# Substitutions in a nanobody modelled against a phage protein

The target, a phage protein from Enterobacterales: MGEIKTKRESRRLSSTLIDTGLELVAKRSEIEGVSKDTAKRHAAAIRGVVHALGGTRSRVIKPGSWVALYARSDSTSTVISNMKFAAVIFEWAGCQQYEDSKFYSDIAIAIRTALAVRG

The starting binder, a 119-residue nanobody: QVQLVESGGGLVQAGGSLRLSCAASGSIGSILLMGWYRQAPGKQRELVATIDDDGVTYYADSVKGRFTISRDNAKNTVYLQMNSLKPEDTAVYYCRHYVLINSLVKQYWGQGTQVTVSS

Co-folded model of the target and the binder:
Amino acid sequence: MGEIKTKRESRRLSSTLIDTGLELVAKRSEIEGVSKDTAKRHAAAIRGVVHALGGTRSRVIKPGSWVALYARSDSTSTVISNMKFAAVIFEWAGCQQYEDSKFYSDIAIAIRTALAVRG
Amino acid sequence: QVQLVESGGGLVQAGGSLRLSCAASGSIGSILLMGWYRQAPGKQRELVATIDDDGVTYYADSVKGRFTISRDNAKNTVYLQMNSLKPEDTAVYYCRHYVLINSLVKQYWGQGTQVTVSS
């Protein structure tokens, strides 16, 4: 049992958002026909944003949590790339009929807001 | 526009303490993250500590347990309490804010304040 639950099933699982993100990568790979190599890169990106995903549910939907992620990194381009892939995964998940679909959409919005820089 | 003014730097003997302040003024939108960075001669600028609008903090390993970041929201001011100072803490300390303005993340830097720790 490593799959994301439907709305009813997700109320019964205690999992970290890291585990949830990895399950979403796997589900997207199955449903959309994403290659194993691409899925591996997306999984690595989810792991690469662990500090943001390790927060509480109220914090992961705040852009400041994601700004903190790239503000602390020595390798900003790698962190930015990981955040872009994480946004793809959670944006996709927000379009699915999962119980937490709005929460996933809110995470994607927070990430894209944090990435909306100018100058 | 946001302007950041640091104060509190100076010369101190090893084992001593200093408190840095950074006051933000101007058209202050939603502050997503505040932080302190430092740059020692001949070295790259490095992150020291951050605090977000929920009060969640991060510290570089080299300063954990000795430095404390805090904020006073009424004064739009962030502080860095530096205890048990070592000669290796000698650097120019910069205040940095990430601010959300018109749906874009903008970054602001202070001019820097010198901290010198004598042996």
């Amino acid at each position: 049992m490593g799959e994301i639950k439907t709305k009813r099933e997700s109320r019964r699982l205690s999992s970290t958002l890291i585990d949830t993100g990895l399950e979403l990568v796997a589900k997207r790979s199955e449903i959309e026909g994403v290659s194993k190599d691409t899925a591996k890169r997306h999984a690595a990106a989810i792991r690469g944003v662990v500090h943001a995903l390790g927060g509480t549910r109220s914090r992961v939907i705040k852009p400041g949590s994601w700004v903190a992620l790239y503000a602390r990194s020595d390798s900003t381009s790698t962190v930015i790339s990981n955040m872009k892939f994480a946004a793809v995964i959670f944006e996709w998940a927000g379009c699915q009929q999962y119980e937490d679909s709005k929460f996933y959409s809110d995470i994607a919005i927070a990430i894209r807001t944090a990435l909306a820089v100018r100058g | 526009q946001v302007q950041l003014v640091e104060s509190g730097g100076g010369l101190v003997q090893a084992g001593g303490s200093l408190r840095l302040s950074c006051a933000a003024s101007g058209s202050i939108g939603s502050i997503l993250l505040m932080g302190w960075y430092r740059q020692a001669p001949g070295k790259q600028r490095e992150l020291v500590a951050t605090i977000d609008d929920d009060g969640v903090t991060y510290y570089a390993d080299s300063v954990k347990g000795r430095f404390t970041i805090s904020r006073d929201n009424a004064k739009n001011t962030v502080y860095l309490q530096m205890n048990s100072l070592k000669p290796e803490d000698t650097a120019v300390y910069y205040c940095r804010h990430y601010v959300l303005i018109n749906s874009l993340v903008k970054q602001y830097w202070g001019q820097g304040t010198q901290v010198t720790v004598s042996s």

The site combined helical target residues, including Arg59, Val67, Ala68, Ala71 and Arg72, with loop residues Lys62, Val117 and Arg118. The binder met it with its three CDR loops and part of its framework. Numbering is sequential along each chain rather than following an antibody scheme.

All structures and binding effects here were computed, and none was tested experimentally. Each step modified the best binder so far, called the working design.

## Step 1: L33M

Binder Leu33, in CDR1, rested on target Val67 and Ala68. The prediction was that L33M would compromise binding.

Methionine kept Ala68 but traded Val67 for Ala71. A long, flexible chain may have fitted this shallow patch less snugly than a branched one.

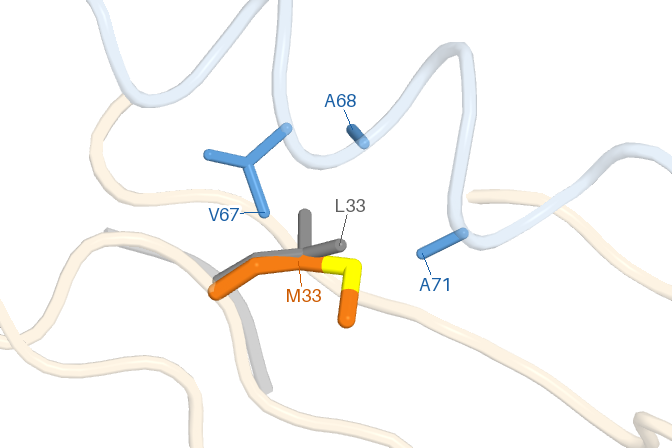
L33M beside Val67, Ala68 and Ala71, with the old side chain gray, the new one orange and target residues blue. The close-ups each come from a single predicted structure, whose polar contacts are dashed; only those that persist from model to model count as bonds in the text.

## Step 2: L33E, Y58S, Y98F, V105F

Leu33 and CDR3 Tyr98 shared target Val67, CDR2 Tyr58 lay on Arg72, and CDR3 Val105 touched Ala114 and Val117. Compared with the working design, these substitutions produced far looser predicted binding.

No reliable binding arrangement emerged. Charge on a nonpolar patch or crowding at 105 could have contributed, but neither was isolated.

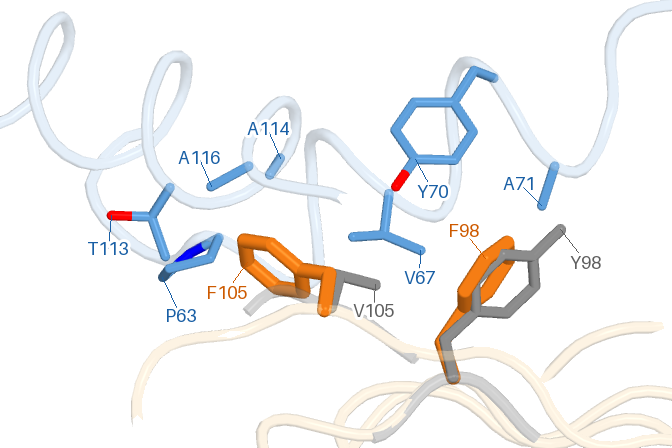
V105F and Y98F overlaid on the earlier pose, near target Val67, Tyr70, Ala71 and Ala116.

## Step 3: D52E, V56Y

In CDR2, Asp52 had no steady partner, while Val56 touched target Arg59. The variant was expected to bind more strongly and became the working design.

Glu52 formed a salt bridge with Arg59, hydrogen-bonded to Ser65 and touched Ala68, while Tyr56 kept the Arg59 contact. Glutamate's extra reach and tyrosine's broad face both plausibly helped.

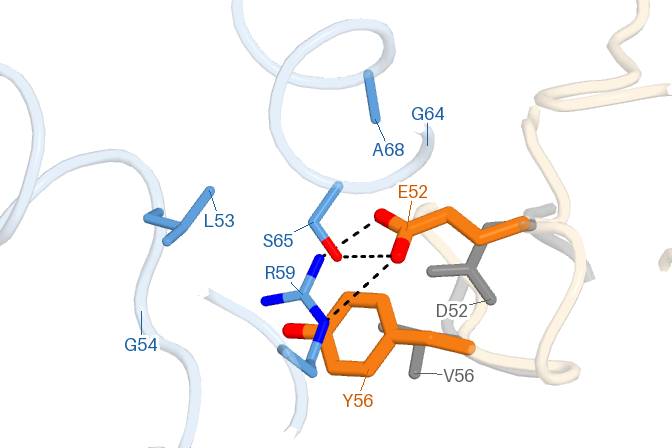
D52E and V56Y near target Arg59, Ser65 and Ala68.

## Step 4: S103N, K106Y

In CDR3, Ser103 grazed target Ala116, and Lys106 made no lasting contact. The pair left predicted affinity about the same and was not kept.

Asn103 still only brushed Ala116. Tyr106 settled against target Arg118, and binder Val105 gained a backbone hydrogen bond to that arginine, without evident benefit.

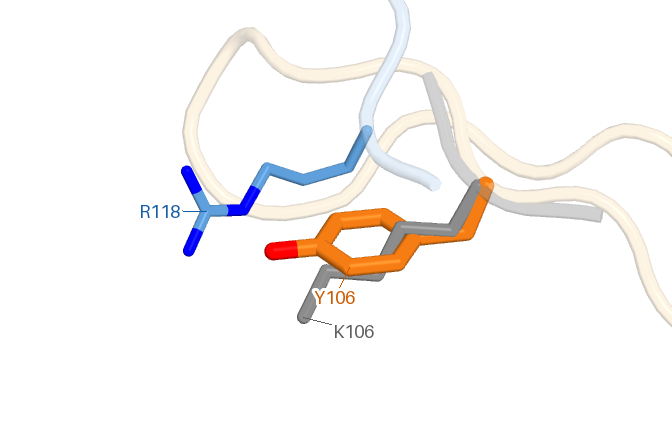
K106Y beside target Arg118.

## Step 5: L33N, Y56W, L100A, S103P

Leu33 covered target Val67 and Ala68, Tyr56 lay on Arg59, CDR3 Leu100 touched Thr113, and Ser103 skimmed Ala116. Making all these substitutions would probably have impaired binding severely.

The binder docked differently, with Asn33 on target Arg112 and Trp56 on Lys84 and Phe85. Ala100 and Pro103 had no steady partners. Lost hydrophobic packing may have unseated the original pose.

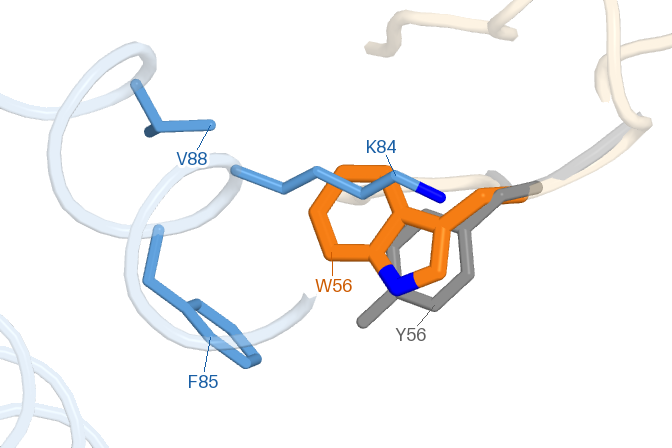
Y56W near target Lys84, Phe85 and Val88, with the earlier binder overlaid on the variant's pose.

## Step 6: K106Y

Binder Lys106 still lacked a regular partner. K106Y alone gave computed binding roughly equivalent to the working design and was set aside.

The tyrosine contact and the Val105 backbone bond with target Arg118 both reappeared. This traced them to K106Y and showed that added contacts need not improve a prediction.

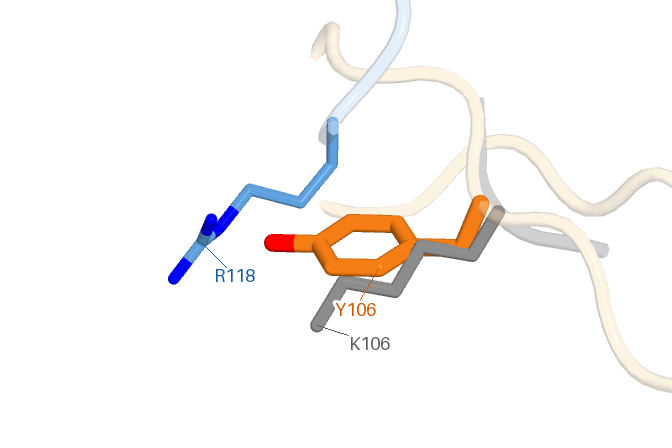
K106Y next to target Arg118.

## Step 7: Y56D, L104M

Tyr56 lay against target Arg59, and CDR3 Leu104 against Ala116 and Arg118. This variant was predicted to bind more weakly than the working design.

Met104 kept leucine's partners. Asp56 and binder Glu52 formed salt bridges with target Arg72, and binder Asp54 with Arg59, while Glu52 lost its packing on Ser65. The new charge pairs may not have repaid the loss of the ring, though methionine could also have cost something.

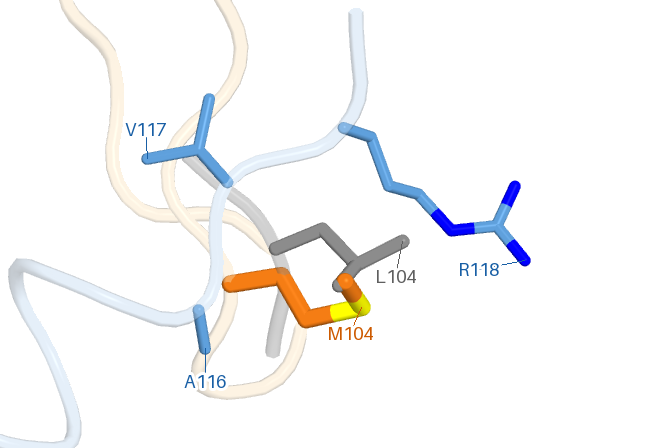
L104M beside target Ala116, Val117 and Arg118.

## Step 8: D54E, Y56V, Y58Q, V105I

Asp54 paired with target Lys62, Tyr56 and Tyr58 covered Arg59 and Arg72, and Val105 touched Val67, Ala114 and Val117. Together, the substitutions lowered modelled affinity.

Glu54 kept the salt bridge, Val56 stayed on Arg59, and Gln58 hydrogen-bonded to Arg72. Ile105 lost Val67 but added a backbone bond to Arg118. Removing both CDR2 rings was a plausible, unisolated cause.

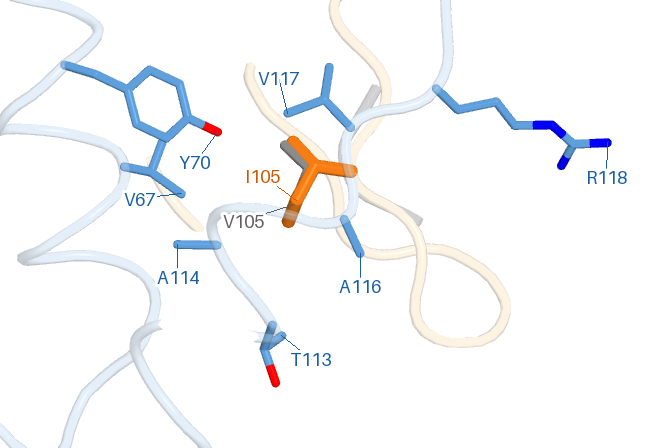
V105I among target Val67, Ala114, Ala116, Val117 and Arg118.

## Step 9: L33V, L104I, K106Y, Q107S

Leu33 sat on target Val67 and Ala68, and Leu104 on Ala116 and Arg118. Lys106 and Gln107 had no steady contacts. With these substitutions, binding would probably have improved, and all were carried forward.

Val33 added target Gly64 to its partners, Ile104 kept only Arg118, Tyr106 joined it there, and Ser107 stayed unengaged. Binder Tyr98 also reached target Tyr70. Compact valine may have let the helix sit closer. K106Y had been neutral alone, so the gain presumably needed at least one of the others.

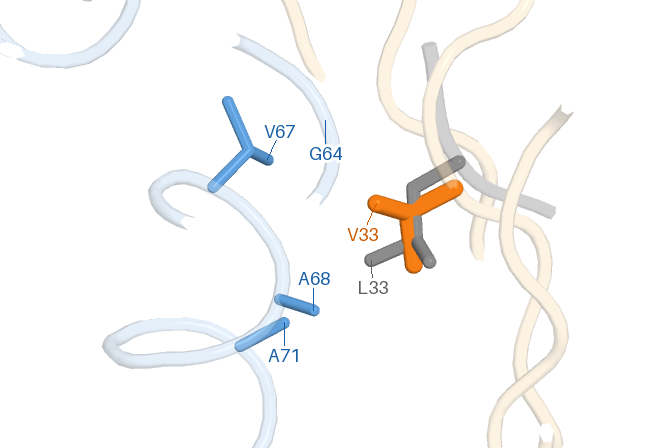
L33V near target Gly64, Val67, Ala68 and Ala71.

## Step 10: V33G, E52D

Val33 covered target Gly64, Val67 and Ala68, while Glu52 engaged Arg59, Ser65 and Ala68. Relative to the working design, the pair produced looser predicted binding.

Gly33 lost its hold on the helix, Asp52 retained only the Arg59 salt bridge, and CDR3 contacts shifted. Shortening both side chains probably left the area around Ala68 underfilled.

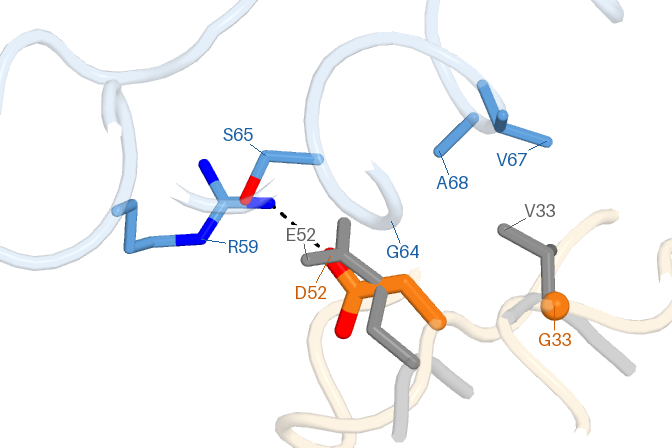
E52D and V33G near target Arg59, Ser65, Val67 and Ala68.

## Step 11: Y58E

Binder Tyr58 lay against target Arg72. The Y58E variant was expected to bind more weakly than the working design.

Glutamate touched Arg72 but formed no salt bridge. An aromatic face can stack against arginine, and that apparently served better here than an opposite charge.

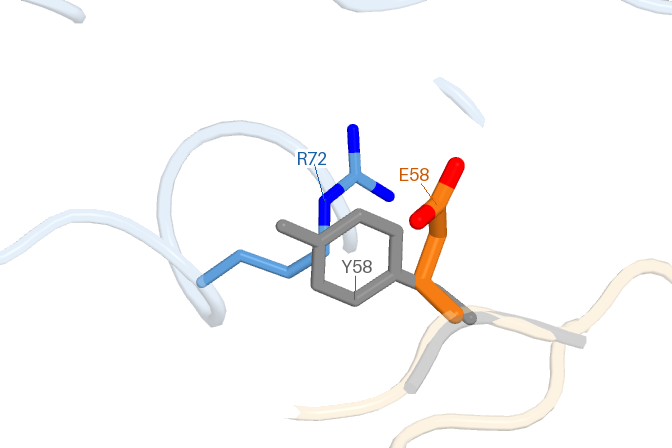
Y58E beside target Arg72.

## Step 12: Y98F

Binder Tyr98 contacted target Val67, Tyr70 and Ala71. Y98F raised predicted affinity and entered the working design.

Phenylalanine kept those partners and added Val117. In the binder framework, Tyr37 packed against Ala71, Arg45 paired with Asp74, and the Leu47 backbone bonded to Ser75, although CDR3 lost contacts with Thr113 and Ala116. Removing a hydroxyl from nonpolar surroundings probably allowed better seating. Y98F had also appeared in step 2, where its companions were therefore the likelier problem.

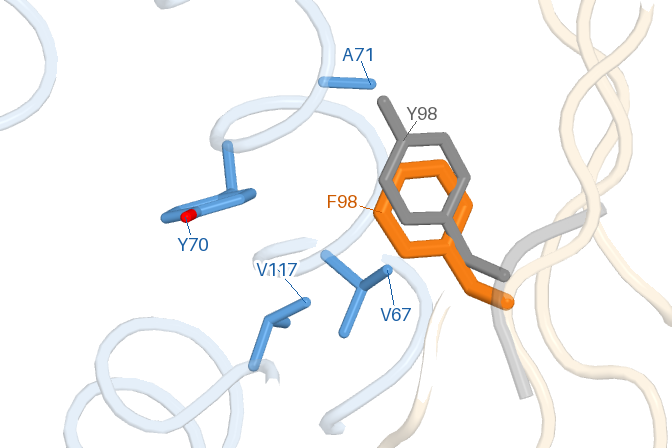
Y98F among target Val67, Tyr70, Ala71 and Val117.

## Step 13: E52A, S103R, V105Y, S107F

Glu52 paired with target Arg59, Ser103 grazed Thr113, and Val105 touched Val67 and Val117. Ser107 by now hydrogen-bonded to the backbone of Arg118 and Gly119. Had these substitutions been made, binding would probably have suffered greatly.

Modelling found no convincing complex. Deleting a salt bridge while crowding CDR3 could explain this, though the effects were inseparable.

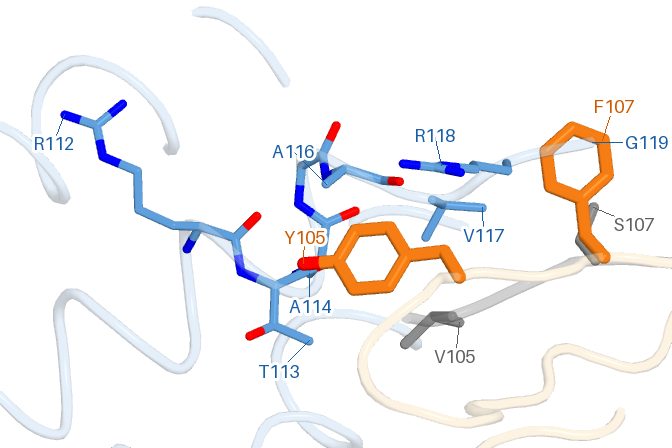
V105Y and S107F overlaid on the earlier pose, near target Ala116, Val117, Arg118 and Gly119.

## Step 14: V33Q, E52W

Val33 and Glu52 met at target Ala68, with Glu52 also holding Arg59. Against the working design, this pair gave much looser computed binding.

No dependable pose was found. Polar glutamine and bulky, uncharged tryptophan probably suited this close approach to the helix poorly.

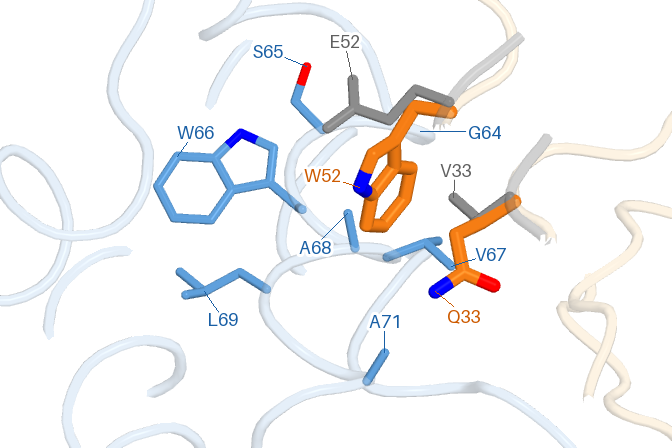
E52W and V33Q overlaid on the earlier pose, near target Gly64, Ser65, Val67 and Ala68.

## Step 15: S107R

Binder Ser107 bonded to the backbone of the target's terminal Arg118 and Gly119. The S107R variant was predicted to bind less tightly than the working design.

Those bonds survived, but the framework contacts gained in step 12 disappeared. The local contacts did not explain this, although a large positive side chain near Arg118 might have shifted the binder.

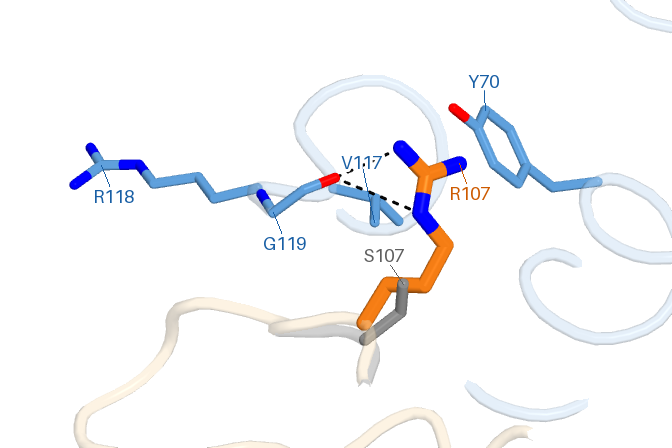
S107R near target Tyr70, Val117, Arg118 and Gly119.

## Step 16: L32R, V33T, E52M, F98H

CDR1 Leu32 touched target Gly64, Val33 and Phe98 shared Val67, and Glu52 paired with Arg59. These substitutions sharply lowered predicted affinity.

The binder adopted another pose, with Arg32 on target Pro63 and with Thr33, Met52 and His98 gathered around Val117. A more polar centre and the missing salt bridge probably undermined the earlier arrangement.

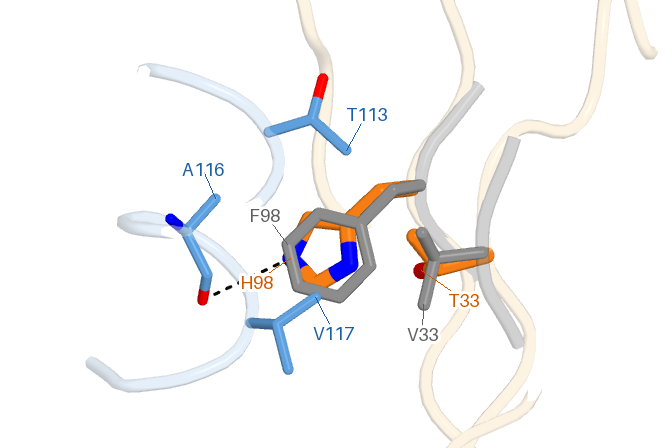
F98H and V33T near target Thr113, Ala116 and Val117, with the earlier binder overlaid on the variant's pose.

## The resulting design

The best design came from step 12 and carried L33V, D52E, V56Y, Y98F, L104I, K106Y and Q107S. It had a confidently modelled interface and far better predicted binding than the start.

Its sequence: QVQLVESGGGLVQAGGSLRLSCAASGSIGSILVMGWYRQAPGKQRELVATIEDDGYTYYADSVKGRFTISRDNAKNTVYLQMNSLKPEDTAVYYCRHFVLINSIVYSYWGQGTQVTVSS

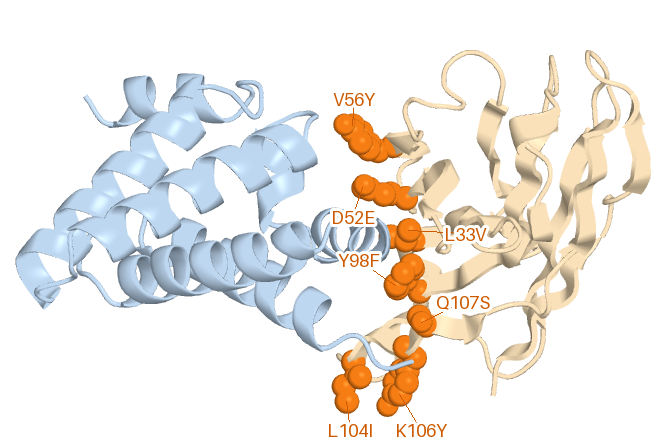
The final complex, with the target pale blue, the binder pale orange and side chains that differ from the start as orange spheres.

## What the target wants from a binder

The predictions favored a nonpolar centre over target Val67, Ala68 and Ala71, with compact valine at binder position 33 and phenylalanine at 98. Beside it, they favored Glu52 and Asp54 facing target Arg59 and Lys62, and aromatic rings at 56 and 58 against Arg59 and Arg72.

At the target's tail, the preferred design used Val105 against Val117, Ile104 and Tyr106 against Arg118, and a small Ser107, with hydrogen bonds to the target backbone. Framework Tyr37, Arg45 and Leu47 extended the interface from Ala71 to Ser75.

Single substitutions argued against methionine at 33, glutamate at 58 and arginine at 107. Less certainly, because the changes came in groups, the predictions disfavored polar residues or glycine at 33, aromatic bulk at 105, and loss of glutamate at 52.